# Designing a nanobody against an Actinomycetes ATP-binding protein

Target, an ATP-binding protein from Actinomycetes: MEIKIGVRHIGRELNVETEESAEEIEGSLRDALCTEGGIVVINATKGRRILLPAAQIAYLELATKHPRTVGFGFSGGSD

Starting nanobody, numbered sequentially along the chain: QVQLVETGGGLVQAGGSLRLSCVASGGTFIIFQMGWFRQAPGKERDFVAGIAWISSYEYYQDSVKGRFTISRDNAKNTVYLQMNSLKPEDTAVYYCKAKVSAPGNPLDNYFVWGRGTLVTVSS

Structure prediction before any mutation:
Amino acid sequence: MEIKIGVRHIGRELNVETEESAEEIEGSLRDALCTEGGIVVINATKGRRILLPAAQIAYLELATKHPRTVGFGFSGGSD
Amino acid sequence: QVQLVETGGGLVQAGGSLRLSCVASGGTFIIFQMGWFRQAPGKERDFVAGIAWISSYEYYQDSVKGRFTISRDNAKNTVYLQMNSLKPEDTAVYYCKAKVSAPGNPLDNYFVWGRGTLVTVSS
Repeated sequence: MEIKIGVRHIGRELNVETEESAEEIEGSLRDALCTEGGIVVINATKGRRILLPAAQIAYLELATKHPRTVGFGFSGGSD
Repeated sequence: QVQLVETGGGLVQAGGSLRLSCVASGGTFIIFQMGWFRQAPGKERDFVAGIAWISSYEYYQDSVKGRFTISRDNAKNTVYLQMNSLKPEDTAVYYCKAKVSAPGNPLDNYFVWGRGTLVTVSS
């Protein structure tokens, strides 16, 4: 799954590939937001870990069901 | 070494119910998340349900919402999956997954998988 990460005060979007599900990433964010000084840990591919202070995250965009390279409506519009 | 053991799989008729259990054991560890994945024959292993440790927030794949309920018993390091209104398409090997760490190093977390338990739903 590809994750796009927006960080406060930084215009560049980060792109991260993970084997974690969208639901698992949401859970990590919710737990971090419940914790003072909480940190989201994303286990990326190729042994990388991305550590995000929850207070500095502007948004996470989670890709869920789309094929890697196709646009809207490629396979007849199914999700 | 943290180990996950699933129990509760079996054969059930469509419309029936099963309850899966997964026990985490093996020394001292912190659990961050526990959940269930399933793999049907010829398909990839897919997420089913999970629970976040601190918030207790529950997550479900859309196809199981309203039919499956995840819960946990922190004292026993156990997660449960109550599966109701079972359909033949729910037939799969169900795997427990946990995100854990050593107590002194919580940012160095890793995943552990169970061996799986077979659920067969007959028509």

None of these binders has been made or tested, so every structure and outcome is a prediction.

## Round 1

Problem: How does the nanobody fare with S55K, Y59F, K97F and F111E?

Solution: It ranks much lower, and the starting sequence remains the parent. No reliable pose emerges. The changes remove Lys97's salt bridge to target Glu24 and put an acid where Phe111 lay against target Glu20. Either could hurt, but neither is isolated.

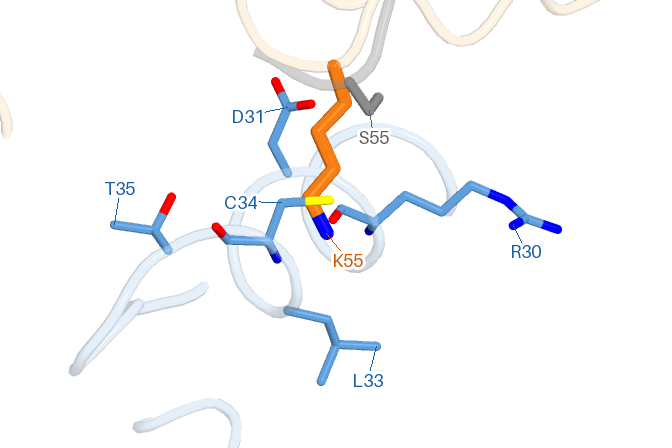
S55K overlaid on the parent's pose near target Arg30 and Asp31, with the old side chain gray, the new one orange and target residues blue. Here and below, any dashes link polar atoms that lie close in one sampled model; the discussion ignores those that don't recur across predictions.

## Round 2

Problem: What does W53F do in CDR2?

Solution: The variant ranks higher and becomes the parent sequence. Like tryptophan, Phe53 hydrogen-bonds to target Asp31 through its backbone, so the contacts do not explain the gain.

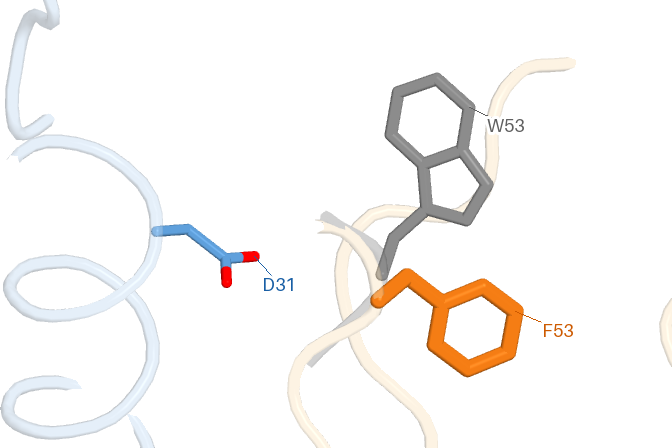
W53F beside target Asp31.

## Round 3

Problem: What follows from combining F32M, Y59D, N109V and F111Y?

Solution: The design ranks far lower and is dropped. Its placement on the target is uncertain. Valine cannot make Asn109's side-chain hydrogen bond to target Asn43, and Asp59 would bring negative charge toward target Glu23, so there are several possible causes.

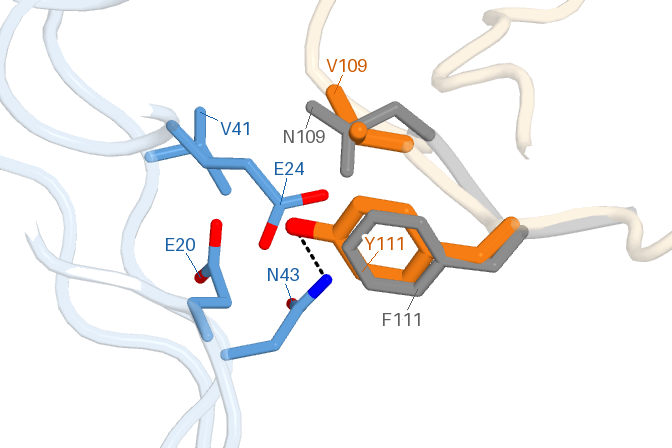
F111Y and N109V with target Glu20, Glu24, Val41 and Asn43.

## Round 4

Problem: How does F111L in CDR3 compare with the parent sequence?

Solution: The two rank about level, so the parent stays. Leucine rests against target Glu20 and Asn43 as phenylalanine does, suggesting that this site needs no aromatic ring. Elsewhere, binder Phe37 gains contact with target Ser21, while binder Ser55 loses contact with target Arg30.

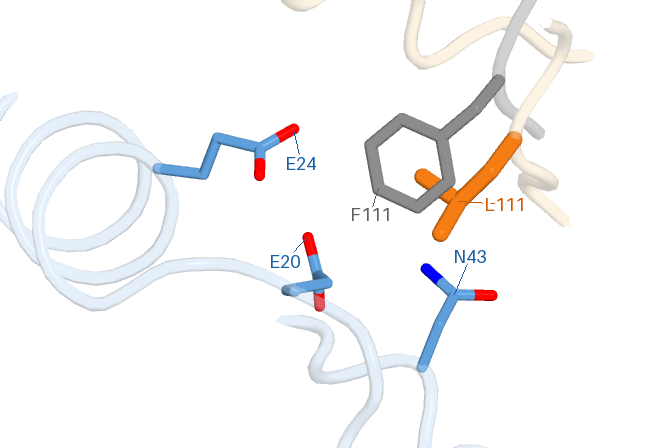
F111L with target Glu20, Glu24 and Asn43.

## Round 5

Problem: What happens when CDR3 takes G104Y, L107Y, N109T and F111N?

Solution: This combination ranks lower and is set aside. Tyr107 trades contact with target Val41 for Leu51, Thr109 keeps a hydrogen bond to target Asn43, and Tyr104 finds no lasting partner. Asn111 only grazes target Glu20, and binder Lys99 loses its bond to target Ser28. Poorer packing at 111 is a plausible cause.

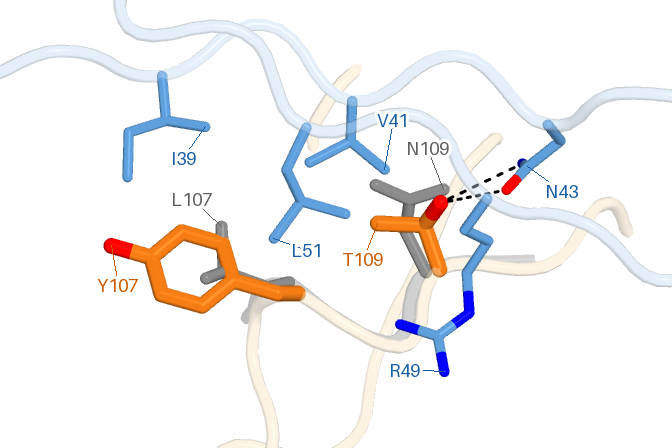
L107Y and N109T with target Ile39, Val41, Asn43, Arg49 and Leu51.

## Round 6

Problem: What is the effect of Y57F in CDR2?

Solution: The ranking hardly moves, and the parent is kept. Both rings lie against Glu26 and Arg30 on the target helix, so the hydroxyl seems to add little in this parent.

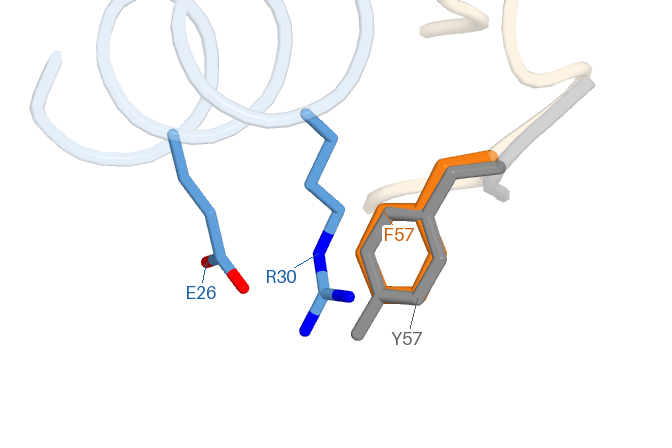
Y57F beside target Glu26 and Arg30.

## Round 7

Problem: Where do L107Y, D108R, N109T and F111L leave the design?

Solution: It ranks higher, and all four changes enter the parent sequence. Tyr107 covers the target's hydrophobic Ile39, Val41 and Leu51 and hydrogen-bonds through its backbone to target Arg49. Thr109 adds packing on target Val41 and a backbone bond to target Asn43. Leu111 preserves the packing that round 5 lost, and binder Lys97 and Lys99 gain contacts with target Glu19 and Glu20, respectively.

Arg108, however, replaces a salt bridge to target Arg49 with a like-charge pairing. The closer fit along the target strands may outweigh that, though no single change can be credited.

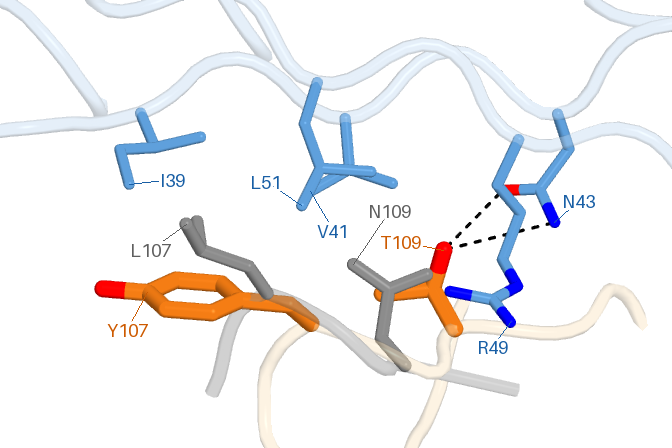
L107Y and N109T among target Ile39, Val41, Asn43, Arg49 and Leu51.

## Round 8

Problem: What comes of K99T in CDR3?

Solution: The variant ranks much lower, so lysine stays. Lys99 forms a salt bridge with target Glu20 and a hydrogen bond to the backbone of target Val41. Threonine, short and neutral, holds no lasting contact, and binder Ser55, Lys97 and Thr109 lose contacts too. The site appears to need lysine's reach and charge.

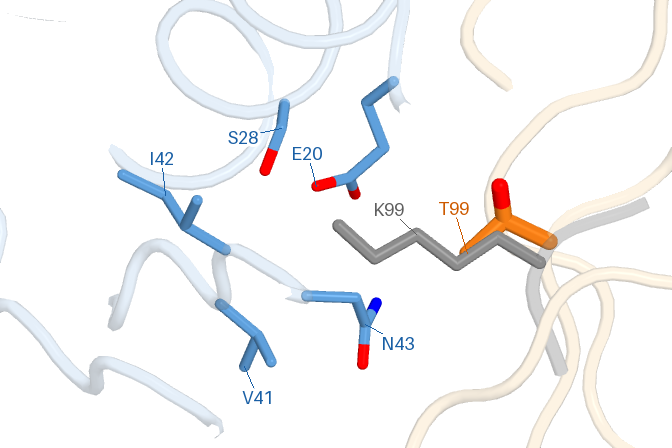
K99T with target Glu20, Ser28 and Val41.

## Round 9

Problem: How do Y59R, K97R, K99N and Y107Q perform together?

Solution: They rank far lower than the parent, which is retained. The model gives no dependable pose. Losing Lys99 is a likely contributor, given round 8, and glutamine is a poor chemical match for the hydrophobic target patch under Tyr107. Whether arginine alone could serve at 97 remains unknown.

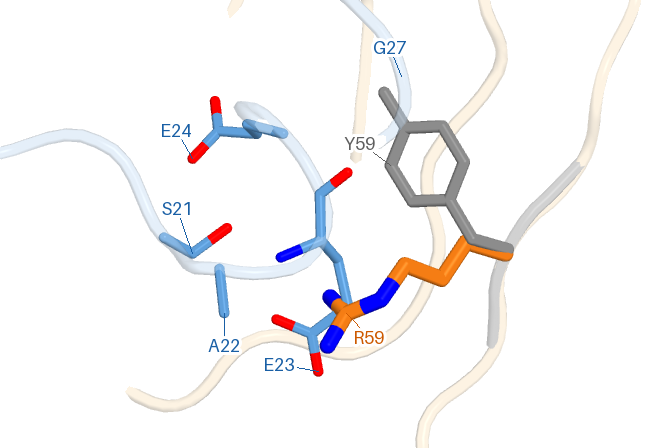
Y59R overlaid on the parent's pose near target Glu23, Glu24 and Gly27.

## Round 10

Problem: How does the design respond to K97D in CDR3?

Solution: It ranks far lower, and the change is discarded. Lys97 makes a salt bridge with target Glu24 and hydrogen-bonds to the backbone of target Glu19. Aspartate loses both and sets a negative charge beside that glutamate, probably turning attraction into repulsion. Binder Lys99 and Thr109 also lose contacts.

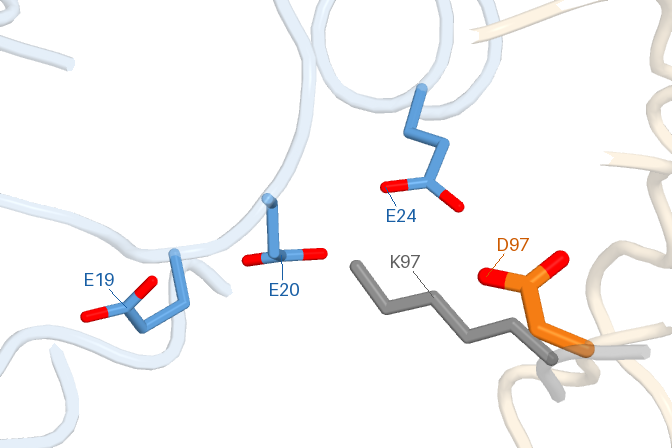
K97D with target Glu19, Glu20 and Glu24.

## Round 11

Problem: What if CDR3 carries Y107R, T109L, Y110S and L111K?

Solution: The result ranks much lower, leaving the parent in place. No trustworthy pose is found. Arg107 would bring charge to the target's hydrophobic patch near Arg49, Leu109 has no hydroxyl to offer target Asn43, and Lys111 replaces a nonpolar contact. Their separate effects are unknown.

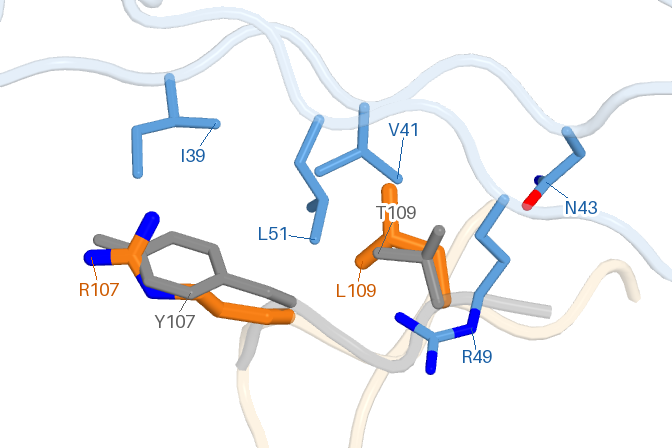
Y107R and T109L with target Ile39, Val41, Asn43, Arg49 and Leu51.

## Round 12

Problem: What is the outcome of Y57Q, K97N, K99S and R108Q?

Solution: The set ranks far lower and is not kept. The binding mode is unresolved. Both lysines that pair with target Glu20 and Glu24 become shorter and neutral, a likely cost in light of rounds 8 and 10.

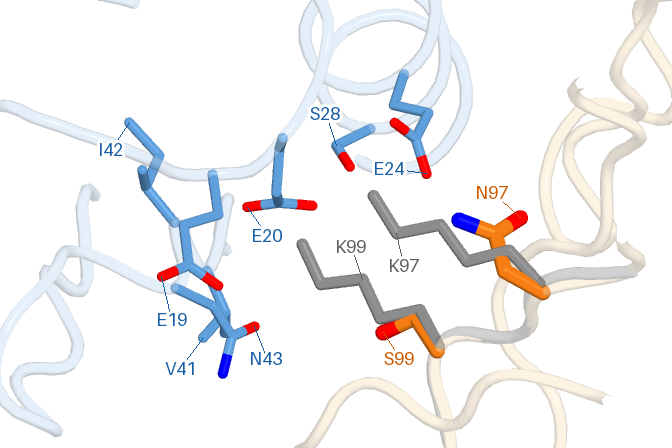
K99S and K97N overlaid on the parent's pose near target Glu19, Glu20, Glu24 and Val41.

## Round 13

Problem: What do F32H, E58I, Y59G and A102S bring?

Solution: This design ranks higher and takes over as the parent sequence. His32 only brushes target Asp31, as phenylalanine did, and positions 58 and 102 have no lasting target contact before or after. Gly59 gives up tyrosine's packing on target Glu23, Glu24 and Gly27.

The new contacts lie elsewhere: binder Tyr57 packs against and hydrogen-bonds to target Glu26, and framework Phe47 meets target Ser21. Removing a bulky ring may let these neighbours settle, and removing Glu58 may suit an acidic target, but neither idea is tested alone.

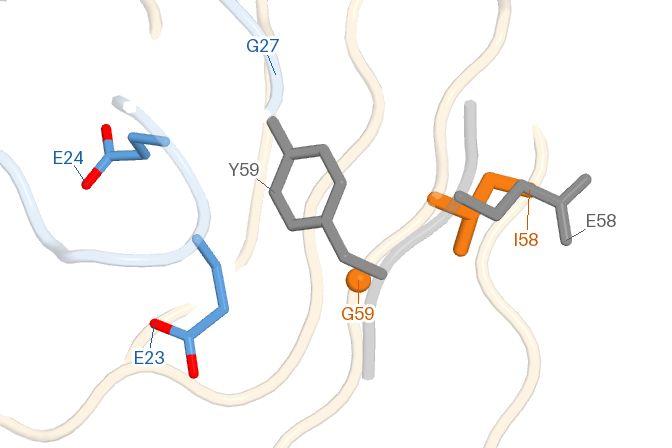
Y59G and E58I with target Glu23, Glu24 and Gly27.

## Round 14

Problem: What does G104Y in CDR3 do alone?

Solution: It ranks about the same, and the parent keeps glycine. Neither residue makes lasting contact with the target, so the added ring seems to have nothing to engage.

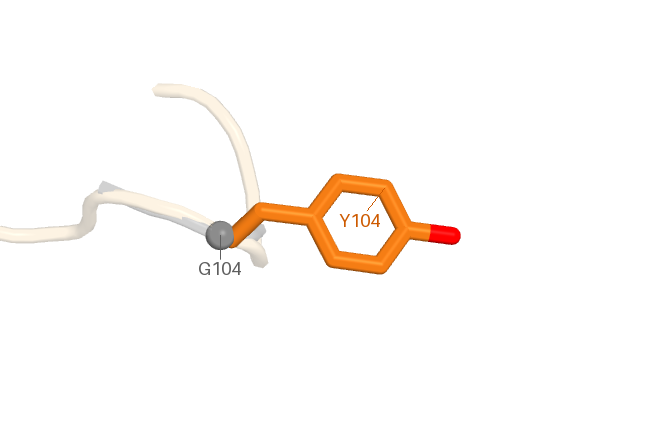
G104Y, with no target residue near enough to be drawn.

## Round 15

Problem: How does the parent compare with a variant bearing S55P, S56I, Y57F and R108N?

Solution: The variant ranks much lower and goes no further. Ser55 bonds to target Asp31 through both backbone and hydroxyl, whereas proline has neither an amide hydrogen nor a hydroxyl. The backbone bonds from binder Phe53 and Ile54 to that aspartate vanish too, and Ile56 loses touch with the target.

Phe57 still lies against target Arg30 but loses Glu26 and Gly27. Asn108 gains a hydrogen bond to target Arg49, which apparently cannot offset the loosening of CDR2.

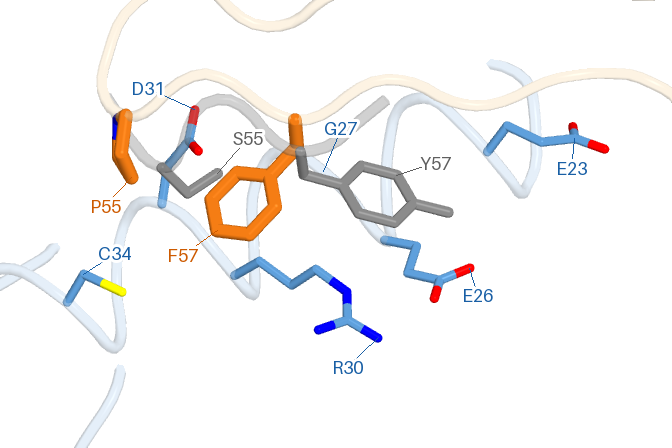
Y57F and S55P with target Glu26, Gly27, Arg30 and Asp31.

## Round 16

Problem: What results from L111R in CDR3?

Solution: Arginine ranks far lower, so leucine remains. Arg111 forms a salt bridge with target Glu19 but abandons the packing on target Glu20 and Asn43, while binder Phe37, Lys97 and Lys99 each lose a contact. Nonpolar packing seems to matter more here than an extra charge pair.

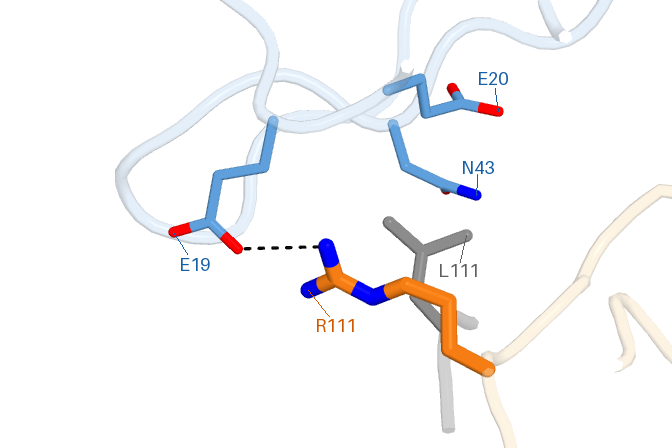
L111R with target Glu19, Glu20 and Asn43.

## Round 17

Problem: Where does a design with H32F, F53Y, S55L and R108Q stand?

Solution: It ranks lower, and the parent is unchanged. Tyr53 loses the backbone bond to target Asp31. Leu55 keeps its own and reaches target Cys34, but gives up serine's side-chain bond. Gln108 still packs against target Arg49 without the like charge, and Phe32 remains peripheral. Weaker bonding around target Asp31 may be the cost, although binder Phe47, Tyr57 and Lys99 also lose contacts.

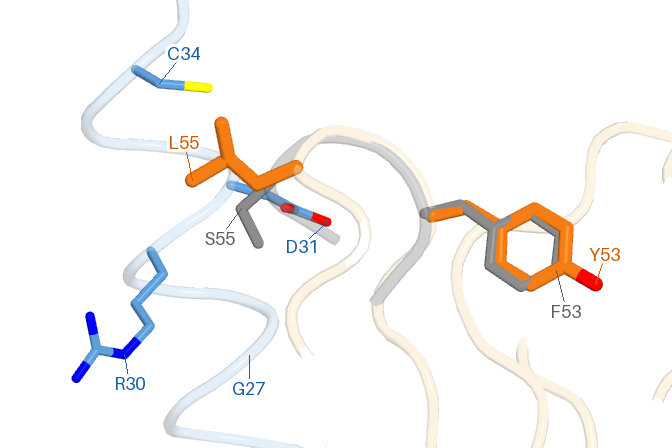
S55L and F53Y with target Gly27, Arg30, Asp31 and Cys34.

## Round 18

Problem: What happens with Y57I, K99E, T109S and Y110I?

Solution: The variant ranks much lower and is not adopted. It cannot be placed reliably on the target. Glu99 would put an acid where lysine pairs with target Glu20, and Ile57 cannot reproduce tyrosine's hydrogen bond to target Glu26. The charge reversal is a likely contributor, though it is not isolated.

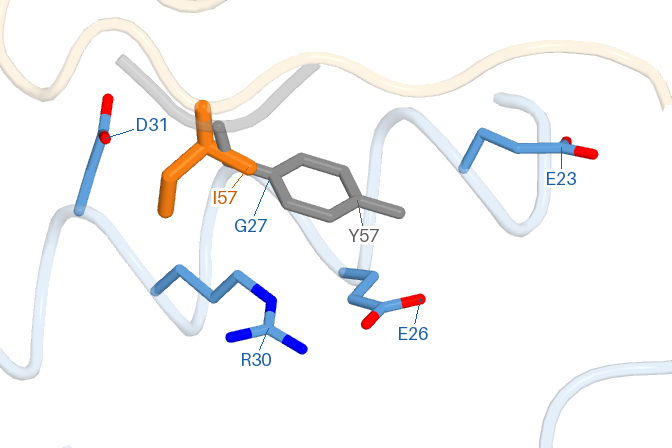
Y57I overlaid on the parent's pose near target Glu26, Gly27 and Arg30.

## The best design and what the target wants

The best design comes from round 13 and carries F32H, W53F, E58I, Y59G, A102S, L107Y, D108R, N109T and F111L. It ranks far higher than the starting nanobody, and its interface is predicted with confidence.

Its sequence: QVQLVETGGGLVQAGGSLRLSCVASGGTFIIHQMGWFRQAPGKERDFVAGIAFISSYIGYQDSVKGRFTISRDNAKNTVYLQMNSLKPEDTAVYYCKAKVSSPGNPYRTYLVWGRGTLVTVSS

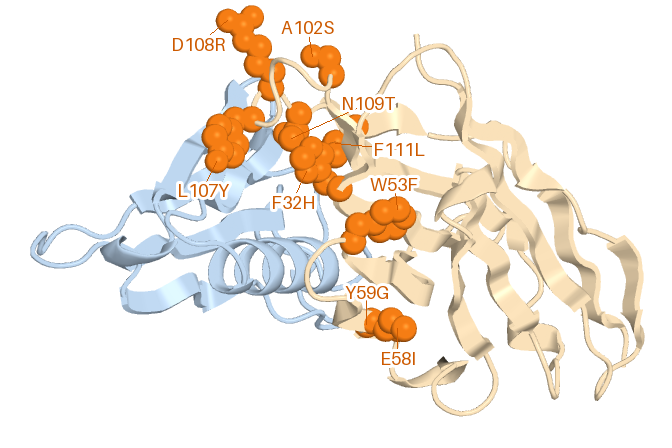
The final complex, with the target pale blue, the binder pale orange and side chains that differ from the start as orange spheres.

The predictions favor lysines at binder positions 97 and 99, paired with target Glu24 and Glu20. Nearby, they favor a nonpolar leucine or phenylalanine at 111, against target Glu20 and Asn43. Along the target strands, the preferred combination has Tyr107 over Ile39 and Val41, with Thr109 bonding to Asn43.

On the target helix, they favor a CDR2 that holds Asp31 through the backbone of Phe53, Ile54 and Ser55 and through the serine hydroxyl, with an aromatic ring at 57 against Glu26 and Arg30. Binder Gln33, Phe37 and Phe47 complete the interface, though none is varied. Position 59 can do without a large side chain, at least alongside the other round 13 changes.

The predictions argue against an acid at 97, a short neutral residue at 99, arginine at 111, and combinations that break the hydrogen bonds to target Asp31. A new salt bridge is not expected to strengthen binding here if it displaces the packing around it.